# Side-chain changes in a nanobody against a family 10 glycosylhydrolase

Target, a family 10 glycosylhydrolase from the Pseudomonas syringae group: MATANKNLKATWVATVTNLDWPSALSLTITDEAARVSTQKEELTGILDDIVAMKMNAVIFQVVPCADALYASDLLPWSKYLTGTLGKNPGFDPQANAVEQAHPRQIELHARVNPYR

Starting nanobody (numbered sequentially along the chain): QVQLQESGGGLVQAGGSLRLSCAASGTTSTIIYAGWYRQAPGKEREFVATIFSSGKAYYADSVKGRFTISRDNAKNTVYLQMNSLKPEDTAVYYCAVASRDYLGYYRNEDYWGQGTQVTVSS

Modelled complex:
């Protein structure tokens, strides 16, 4: 049921132009397994920082430029994951973010809109 | 602003070892991770290894078991120990870091060193 008396303290994670996640440097990692591991570890660091700051939610930009940070029948994989529009990044970033957020007691809010 | 200085390159015979260093200075930003890249003449730059502040490290398949990336947080320095060197390892080696000022405040920035030459003779 709704948590109406819970104070939501959220952090924004922008993916457009690699602003917050993933780092632009990670796109230069040509070995797929190393890039996947690096990008997952970057997100681990962000979520751990959220916990350390006593925050409880993350707003994750998953459609940064008519492309997706999740598997989609309608949108190609985001170029901000690999440097190449439509290239499979080797993992599902939204699913991974949910998986990492859950044990940290962080609510993940996937946003399809650009910055406000 | 982060400034990176590589050192430790040189000429070595096949089967030999070198240790590269990358000293970071001038930053108020949090360094998320550091990495080593290399570029041989006429080839595109390729990833070698990355290391997070936690000590977790990831490697390209071509160097696994021969190269070890490490860091000394107190000295703000990253190392690449290169063992069992082959002529194919000949390249300019670049240090790079990804940094961030604050979570959700300032954007990720990449910084690159000037490079250090490693030449492995057969």
């Amino acid at each position: 049921m709704a948590t109406a008396n819970k104070n939501l303290k959220a952090t924004w994670v922008a993916t457009v132009t690699n602003l917050d996640w993933p780092s632009a440097l990670s796109l230069t990692i040509t070995d797929e397994a190393a890039r996947v591991s690096t990008q997952k570890e970057e997100l681990t660091g962000i979520l751990d920082d959220i916990v350390a700051m006593k925050m409880n939610a993350v707003i994750f930009q998953v459609v940064p430029c008519a492309d997706a940070l999740y598997a989609s029948d309608l949108l190609p994989w985001s170029k901000y994951l690999t440097g190449t529009l439509g290239k499979n990044p080797g993992f599902d970033p939204q699913a991974n973010a949910v998986e990492q957020a859950h044990p940290r007691q962080i609510e993940l809010h996937a946003r399809v809109n650009p910055y406000r | 602003q982060v400034q990176l200085q590589e050192s430790g390159g040189g000429l070595v015979q096949a089967g030999g070892s070198l240790r590269l260093s990358c000293a970071a200075s001038g930053t108020t930003s949090t360094i998320i991770y550091a990495g080593w890249y290399r570029q041989a003449p006429g080839k595109e730059r390729e990833f070698v290894a990355t290391i997070f502040s936690s000590g977790k490290a990831y490697y390209a398949d071509s160097v696994k078991g021969r190269f070890t990336i490490s860091r000394d947080n107190a000295k703000n320095t990253v190392y690449l120990q290169m063992n069992s060197l082959k002529p194919e390892d000949t390249a300019v080696y670049y240090c790079a870091v990804a940094s961030r000022d604050y979570l959700g405040y300032y954007r990720n920035e990449d910084y690159w060193g000037q490079g250090t030459q490693v030449t492995v003779s057969s």

All structures and effects on binding described here were predicted by computation, and none is an experimental observation.

## Y33->W + F52->H

The starting nanobody served as the template, the best design so far. Its Y33, in CDR1, hydrogen-bonded to target S23 and the S26 backbone and lay against L25, T38 and E42. F52, in CDR2, covered target T38, E41 and E42. Changing both was predicted to impair binding. W33 hydrogen-bonded to E42, and H52 to T38 and E41, but the tyrosine's bonds disappeared, as did the salt bridge from binder K56 to target E41. The new polar contacts apparently did not repay these losses.

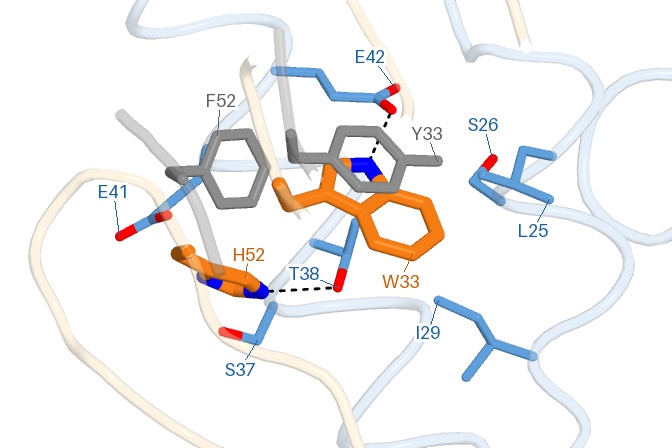
Y33->W + F52->H near target L25, T38, E41 and E42, with old side chains gray, new ones orange and target residues blue. The close-ups each come from a single predicted structure, whose polar contacts are dashed; the text goes by what most predictions agree on, which may be fewer bonds.

## Y106->F

Y106, in CDR3, only grazed target D20. Removing its hydroxyl was predicted to leave binding essentially unchanged, so the template was kept. F106 met target D20, I46, D49, I50 and M53, a partly hydrophobic patch suited to phenylalanine, yet the wider contact brought no clear benefit.

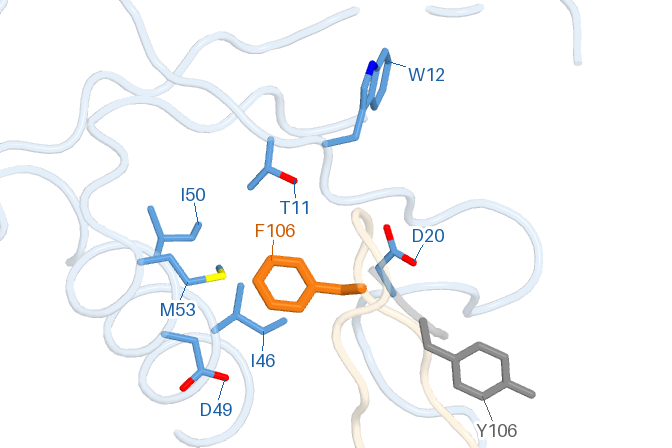
Y106->F near target D20, I46, I50 and M53, with the old binder overlaid on the new pose.

## F52->E + R100->F

F52 rested on the target helix bearing T38, E41 and E42, while R100, in CDR3, brushed target I46. This mutant was expected to hurt binding severely, and no reliable complex emerged. A carboxylate beside E41 and E42 might have been repelled, although the two changes could not be separated.

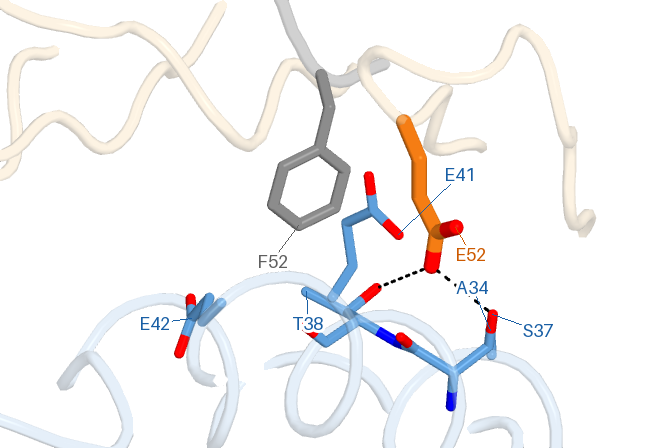
F52->E beside target T38, E41 and E42.

## Y33->L + Y59->K

Y33 bridged target S23, L25, S26, T38 and E42, whereas Y59, in CDR2, lay at the fringe near target D31 and A34. The prediction was a large impairment of binding. L33 retained only L25 and T38, K59 found no stable partner, and binder D61 lost its backbone hydrogen bond to target D31. Leucine's shorter reach and lack of a hydroxyl probably contributed.

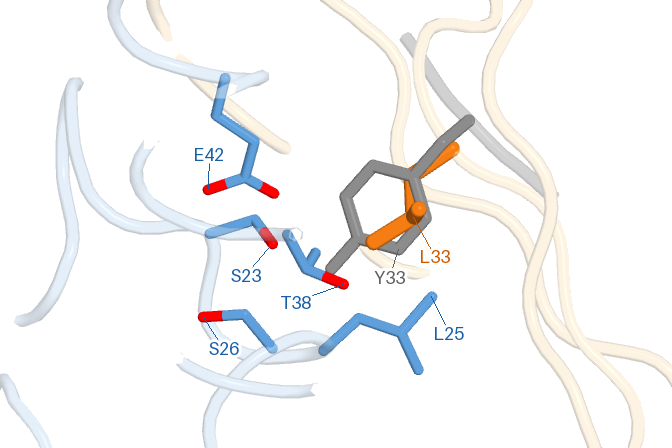
Y33->L among target S23, L25, S26, T38 and E42.

## R100->V

Binder R100 made only marginal contact with target I46. Valine in its place was predicted to impair binding greatly, and the nanobody could not be placed with confidence. So light a contact did not explain the result. The arginine may have supported the shape of CDR3 or offered favorable charge near an acidic surface.

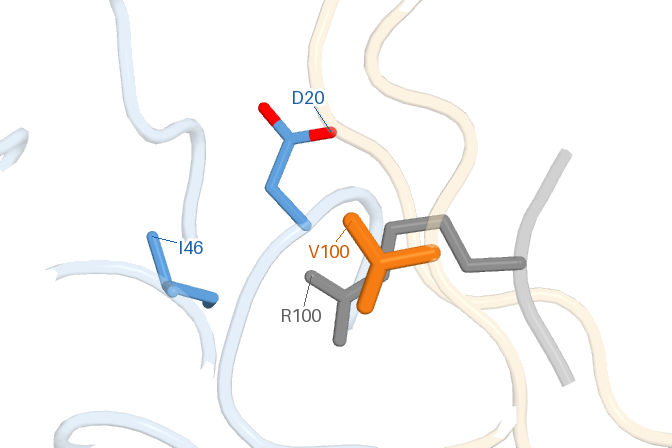
R100->V near target D20 and I46.

## L103->G

L103, in CDR3, had no persistent contact with the target. Removing its side chain was expected neither to help nor to hurt, and the change was not retained. G103 also stayed clear of the target, suggesting that the leucine contributed little.

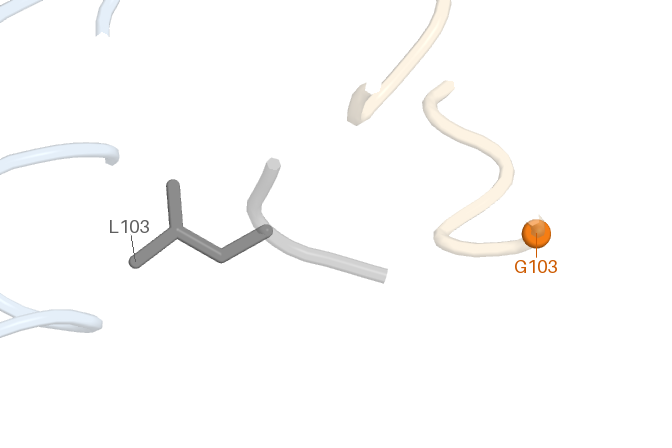
L103->G, with the old binder overlaid on the new pose and no target residue close enough to draw.

## Y33->M + S54->T

Y33 supplied hydrogen bonds to target S23 and S26 as well as a ring against L25, while S54, in CDR2, skimmed target E41. Together the changes were predicted to impair binding severely. The modelled complex was too uncertain to assign contacts. Flexible methionine could supply neither the ring nor the hydroxyl, a plausible cause, though T54 may have shared responsibility.

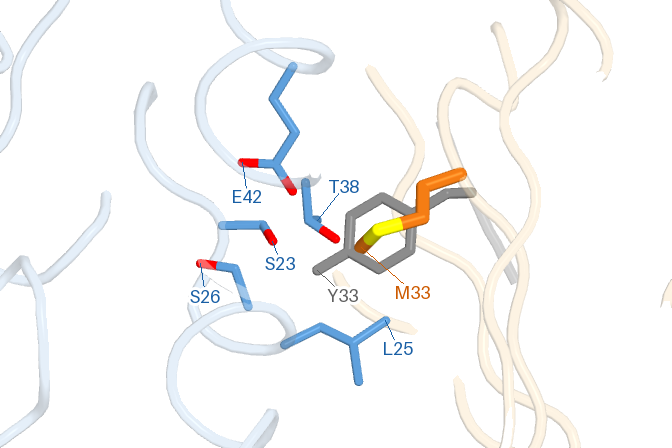
Y33->M near target S23, L25 and S26.

## A98->G

A98, in CDR3, sat against target L25, which binder Y33, Y37, A96, D110 and W112 also surrounded. Deleting its methyl group was expected to hurt considerably, and no dependable binding geometry was found. Glycine may have left a gap in the pocket around L25 or loosened the base of the loop.

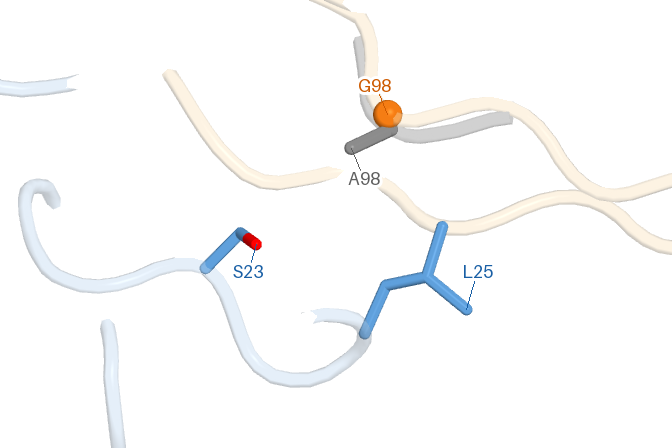
A98->G beside target S23 and L25.

## R100->Y + R107->G

Of these CDR3 arginines, R100 lightly touched target I46 and R107 leaned on L19 in a target loop. Binding was predicted to be greatly impaired without them, and the mutant had no well-defined placement. Since replacing R100 alone had been as damaging, the role of R107 remained unresolved.

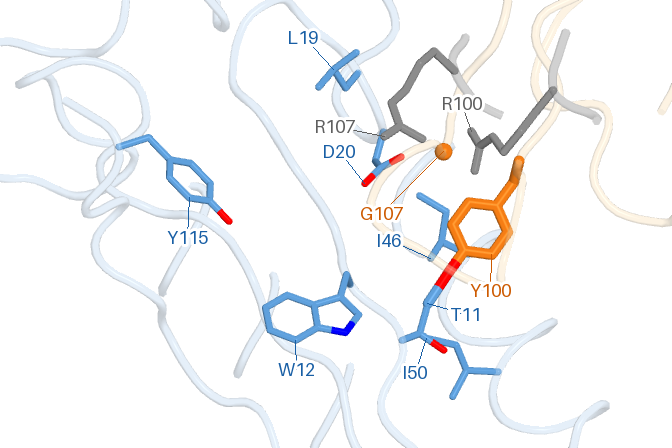
R100->Y + R107->G near target L19, D20 and I46.

## F52->R + R107->Y

Binder F52 lay across target T38, E41 and E42, and binder R107 against target L19. A large loss of binding was predicted for the pair, with no trustworthy pose. Arginine at 52 could in principle have paired with the glutamates, but any such attraction seemed insufficient to offset the loss of the ring, of R107, or of both.

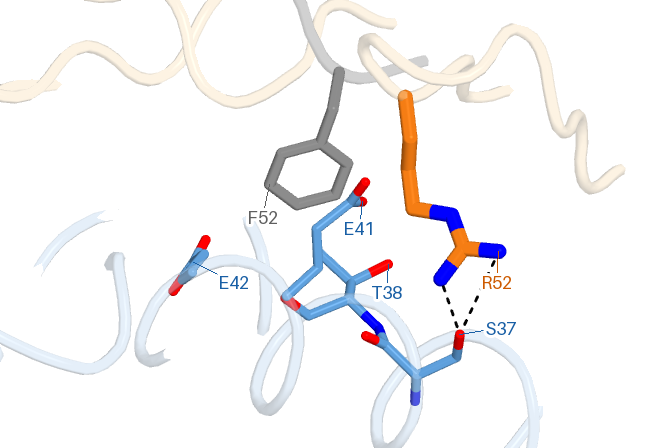
F52->R beside target T38, E41 and E42.

## Y33->F

The hydroxyl of binder Y33 was its link to target S23 and the S26 backbone. Removing only that group was predicted to impair binding. F33 still contacted L25, S26, T38 and E42, and binder I32 gained contact with E42, but the hydrogen bonds were gone. With the ring's packing preserved, those bonds appeared to matter in their own right.

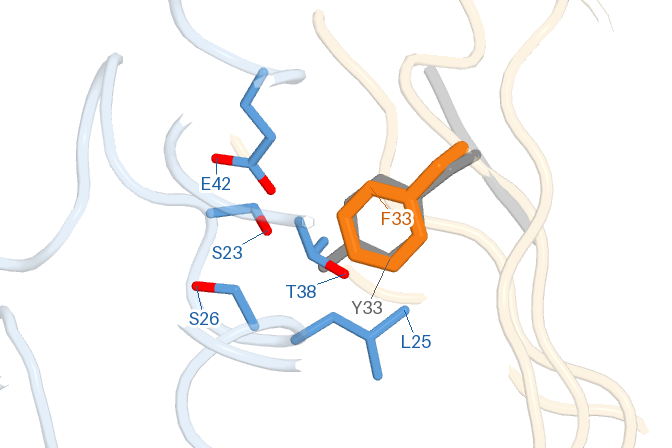
Y33->F among target S23, L25, S26, T38 and E42.

## F52->K

Binder F52 presented a flat face to target T38, E41 and E42. Lysine here was expected to hurt binding badly, and it yielded no credible complex. This single change suggested that the site favored a nonpolar ring over the threonine and the glutamates' methylene groups more than a complementary charge, consistent with the histidine, glutamate and arginine mutants.

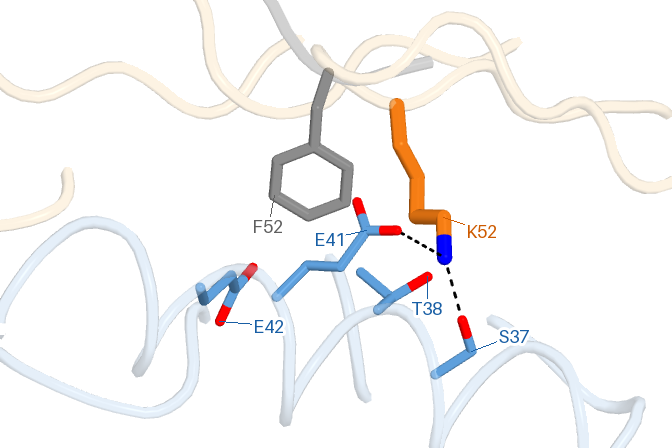
F52->K beside target T38, E41 and E42.

## Y58->I + E109->Y

Y58, in CDR2, contacted target A34 and S37, while E109, in CDR3, had no regular partner. No appreciable change in binding was predicted, and the template stood. I58 added target T38 and Y109 remained unengaged. Binder N108 gained a hydrogen bond to the target L19 backbone, but binder D110 lost its contact with A24 and its bond to the L25 backbone. Gains and losses may have cancelled.

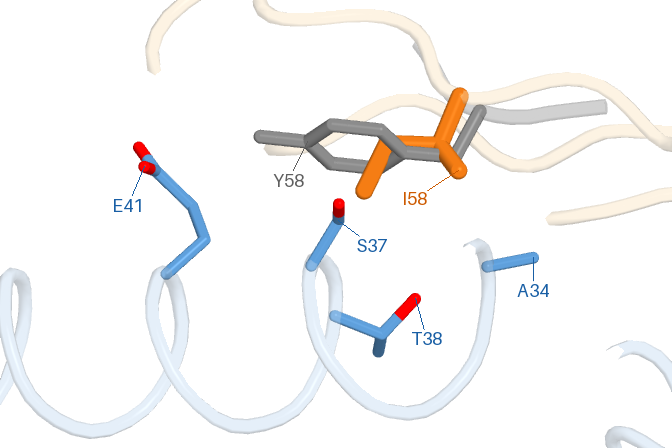
Y58->I near target A34, S37 and T38.

## Y106->V + R107->Y

These CDR3 neighbors faced a target loop, Y106 just reaching D20 and R107 resting on L19. Their joint replacement was predicted to impair binding heavily, leaving the pose undetermined. Every mutant lacking R107 had fared poorly, but each carried another change, and here the loss of the ring at 106 could also have been responsible.

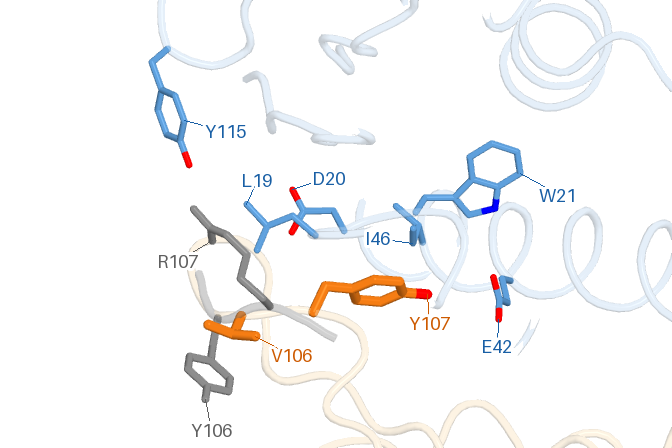
Y106->V + R107->Y near target L19, D20 and I46.

## Y58->K

Binder Y58 lay on the small helical side chains of target A34 and S37. With lysine, the expected effect was to hurt binding greatly, and no convincing arrangement was obtained. Isoleucine had been tolerated, so the likely problem was a charge placed on a surface better covered by a nonpolar group.

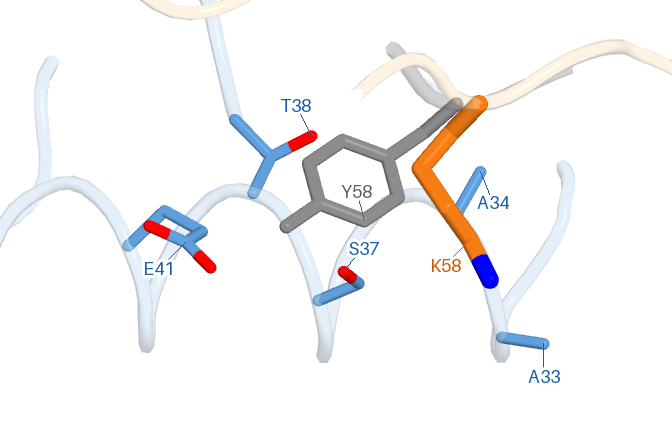
Y58->K near target A34, S37 and T38.

## L103->H

Binder L103 formed no lasting contact with the target. Histidine was predicted to make little difference to binding and was not adopted. H103 likewise had no steady partner. Together with the glycine mutant, this implied a tolerant position outside the interface.

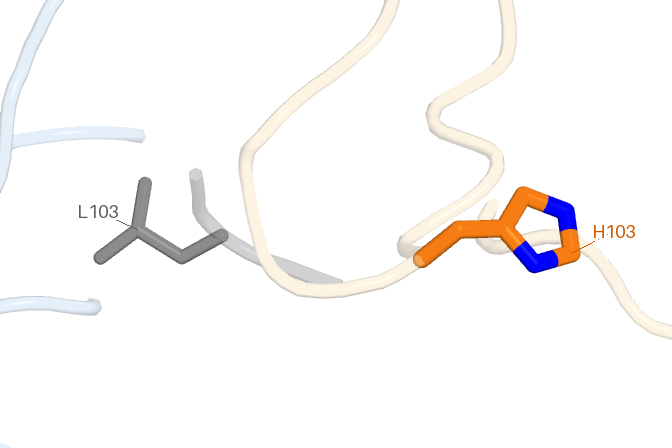
L103->H, with the old binder overlaid on the new pose and no target residue within drawing distance.

## Y58->F

The ring of binder Y58 touched target A34 and S37, without a hydrogen bond from its hydroxyl. Phenylalanine was predicted to improve binding, and this mutant became the template. F58 kept both contacts and extended to target T38 and E41. Shedding an unpaired polar group probably let the ring settle more fully against the helix.

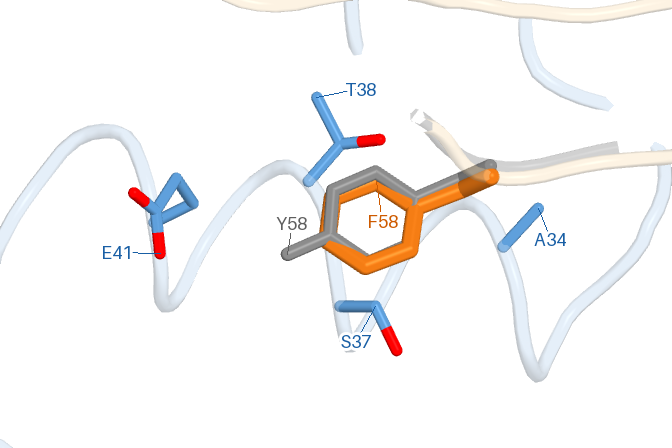
Y58->F beside target A34, S37, T38 and E41.

## Y105->G + Y106->F

In the template carrying F58, CDR3 residue Y105 had no consistent target contact, and Y106 lay against target D20 and I46. The two changes were expected to help, and both were carried into the template. G105 made no steady contact, while F106 added target T11, I50 and M53. Binder Y102 gained packing and a hydrogen bond with target D49, and the backbone of binder R107 bonded to target D20. Y106->F alone had been neutral in the starting design, so glycine may have let the loop seat the ring better, but neither change was isolated on this template.

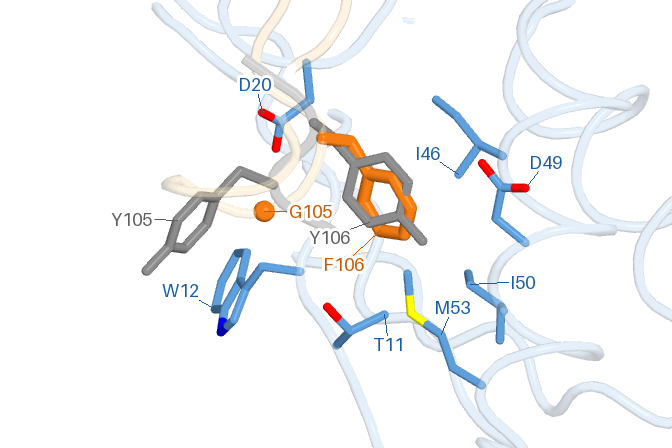
Y105->G + Y106->F near target T11, D20, I46, I50 and M53.

## Y33->L

In the updated template, binder Y33 still bonded to target S23 and S26 and contacted L25, T38 and E42. Leucine was predicted to impair binding and was not kept. L33 again reached only L25 and T38. Although binder F106 gained target D49, binder R100 lost I46, and binder N108 lost hydrogen bonds to the target backbone at N18 and A24. Y33 thus appeared to help position CDR3 as well.

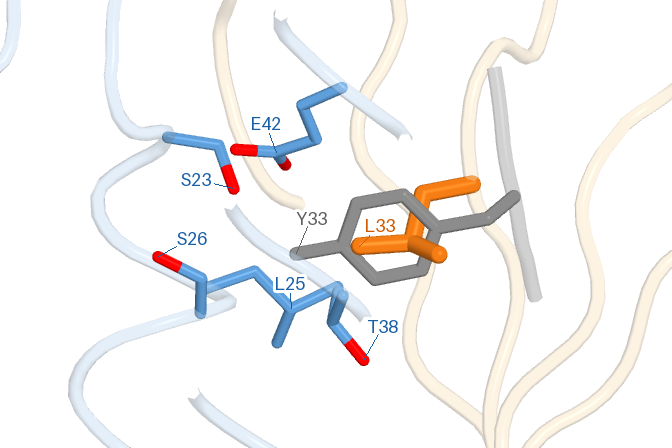
Y33->L near target S23, L25, S26, T38 and E42.

## Resulting design and target preferences

The best design carried Y58->F + Y105->G + Y106->F. It was predicted to improve binding greatly over the starting nanobody, with a confidently modelled interface.

Final nanobody: QVQLQESGGGLVQAGGSLRLSCAASGTTSTIIYAGWYRQAPGKEREFVATIFSSGKAFYADSVKGRFTISRDNAKNTVYLQMNSLKPEDTAVYYCAVASRDYLGGFRNEDYWGQGTQVTVSS

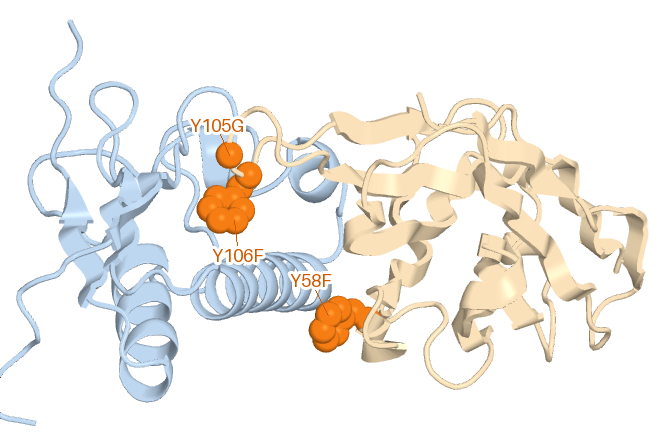
The final complex, with the target pale blue, the binder pale orange and side chains that differ from the start as orange spheres.

The predictions favored close enclosure of target L25 by binder Y33, Y37, A96, A98, D110 and W112. Position 33 called for tyrosine, whose ring packed while its hydroxyl bonded to target S23 and S26, and position 98 fared better with alanine than glycine. Along the target helix from A34 to E42, phenylalanine was favored at binder positions 52 and 58, with K56 supplying the salt bridge to E41.

In CDR3, the preferred arrangement placed F106, alongside G105, on the target patch of T11, I46, I50 and M53. Y102 bonded to target D49, while R107 and N108 engaged the target loop at N18 to D20. Position 103 was tolerant.

The predictions argued against charge at 52 or 58 despite the nearby glutamates, against removing the hydroxyl at 33, and against replacing R100 despite its modest contact. Keeping R107 also seemed prudent, though it was never changed alone.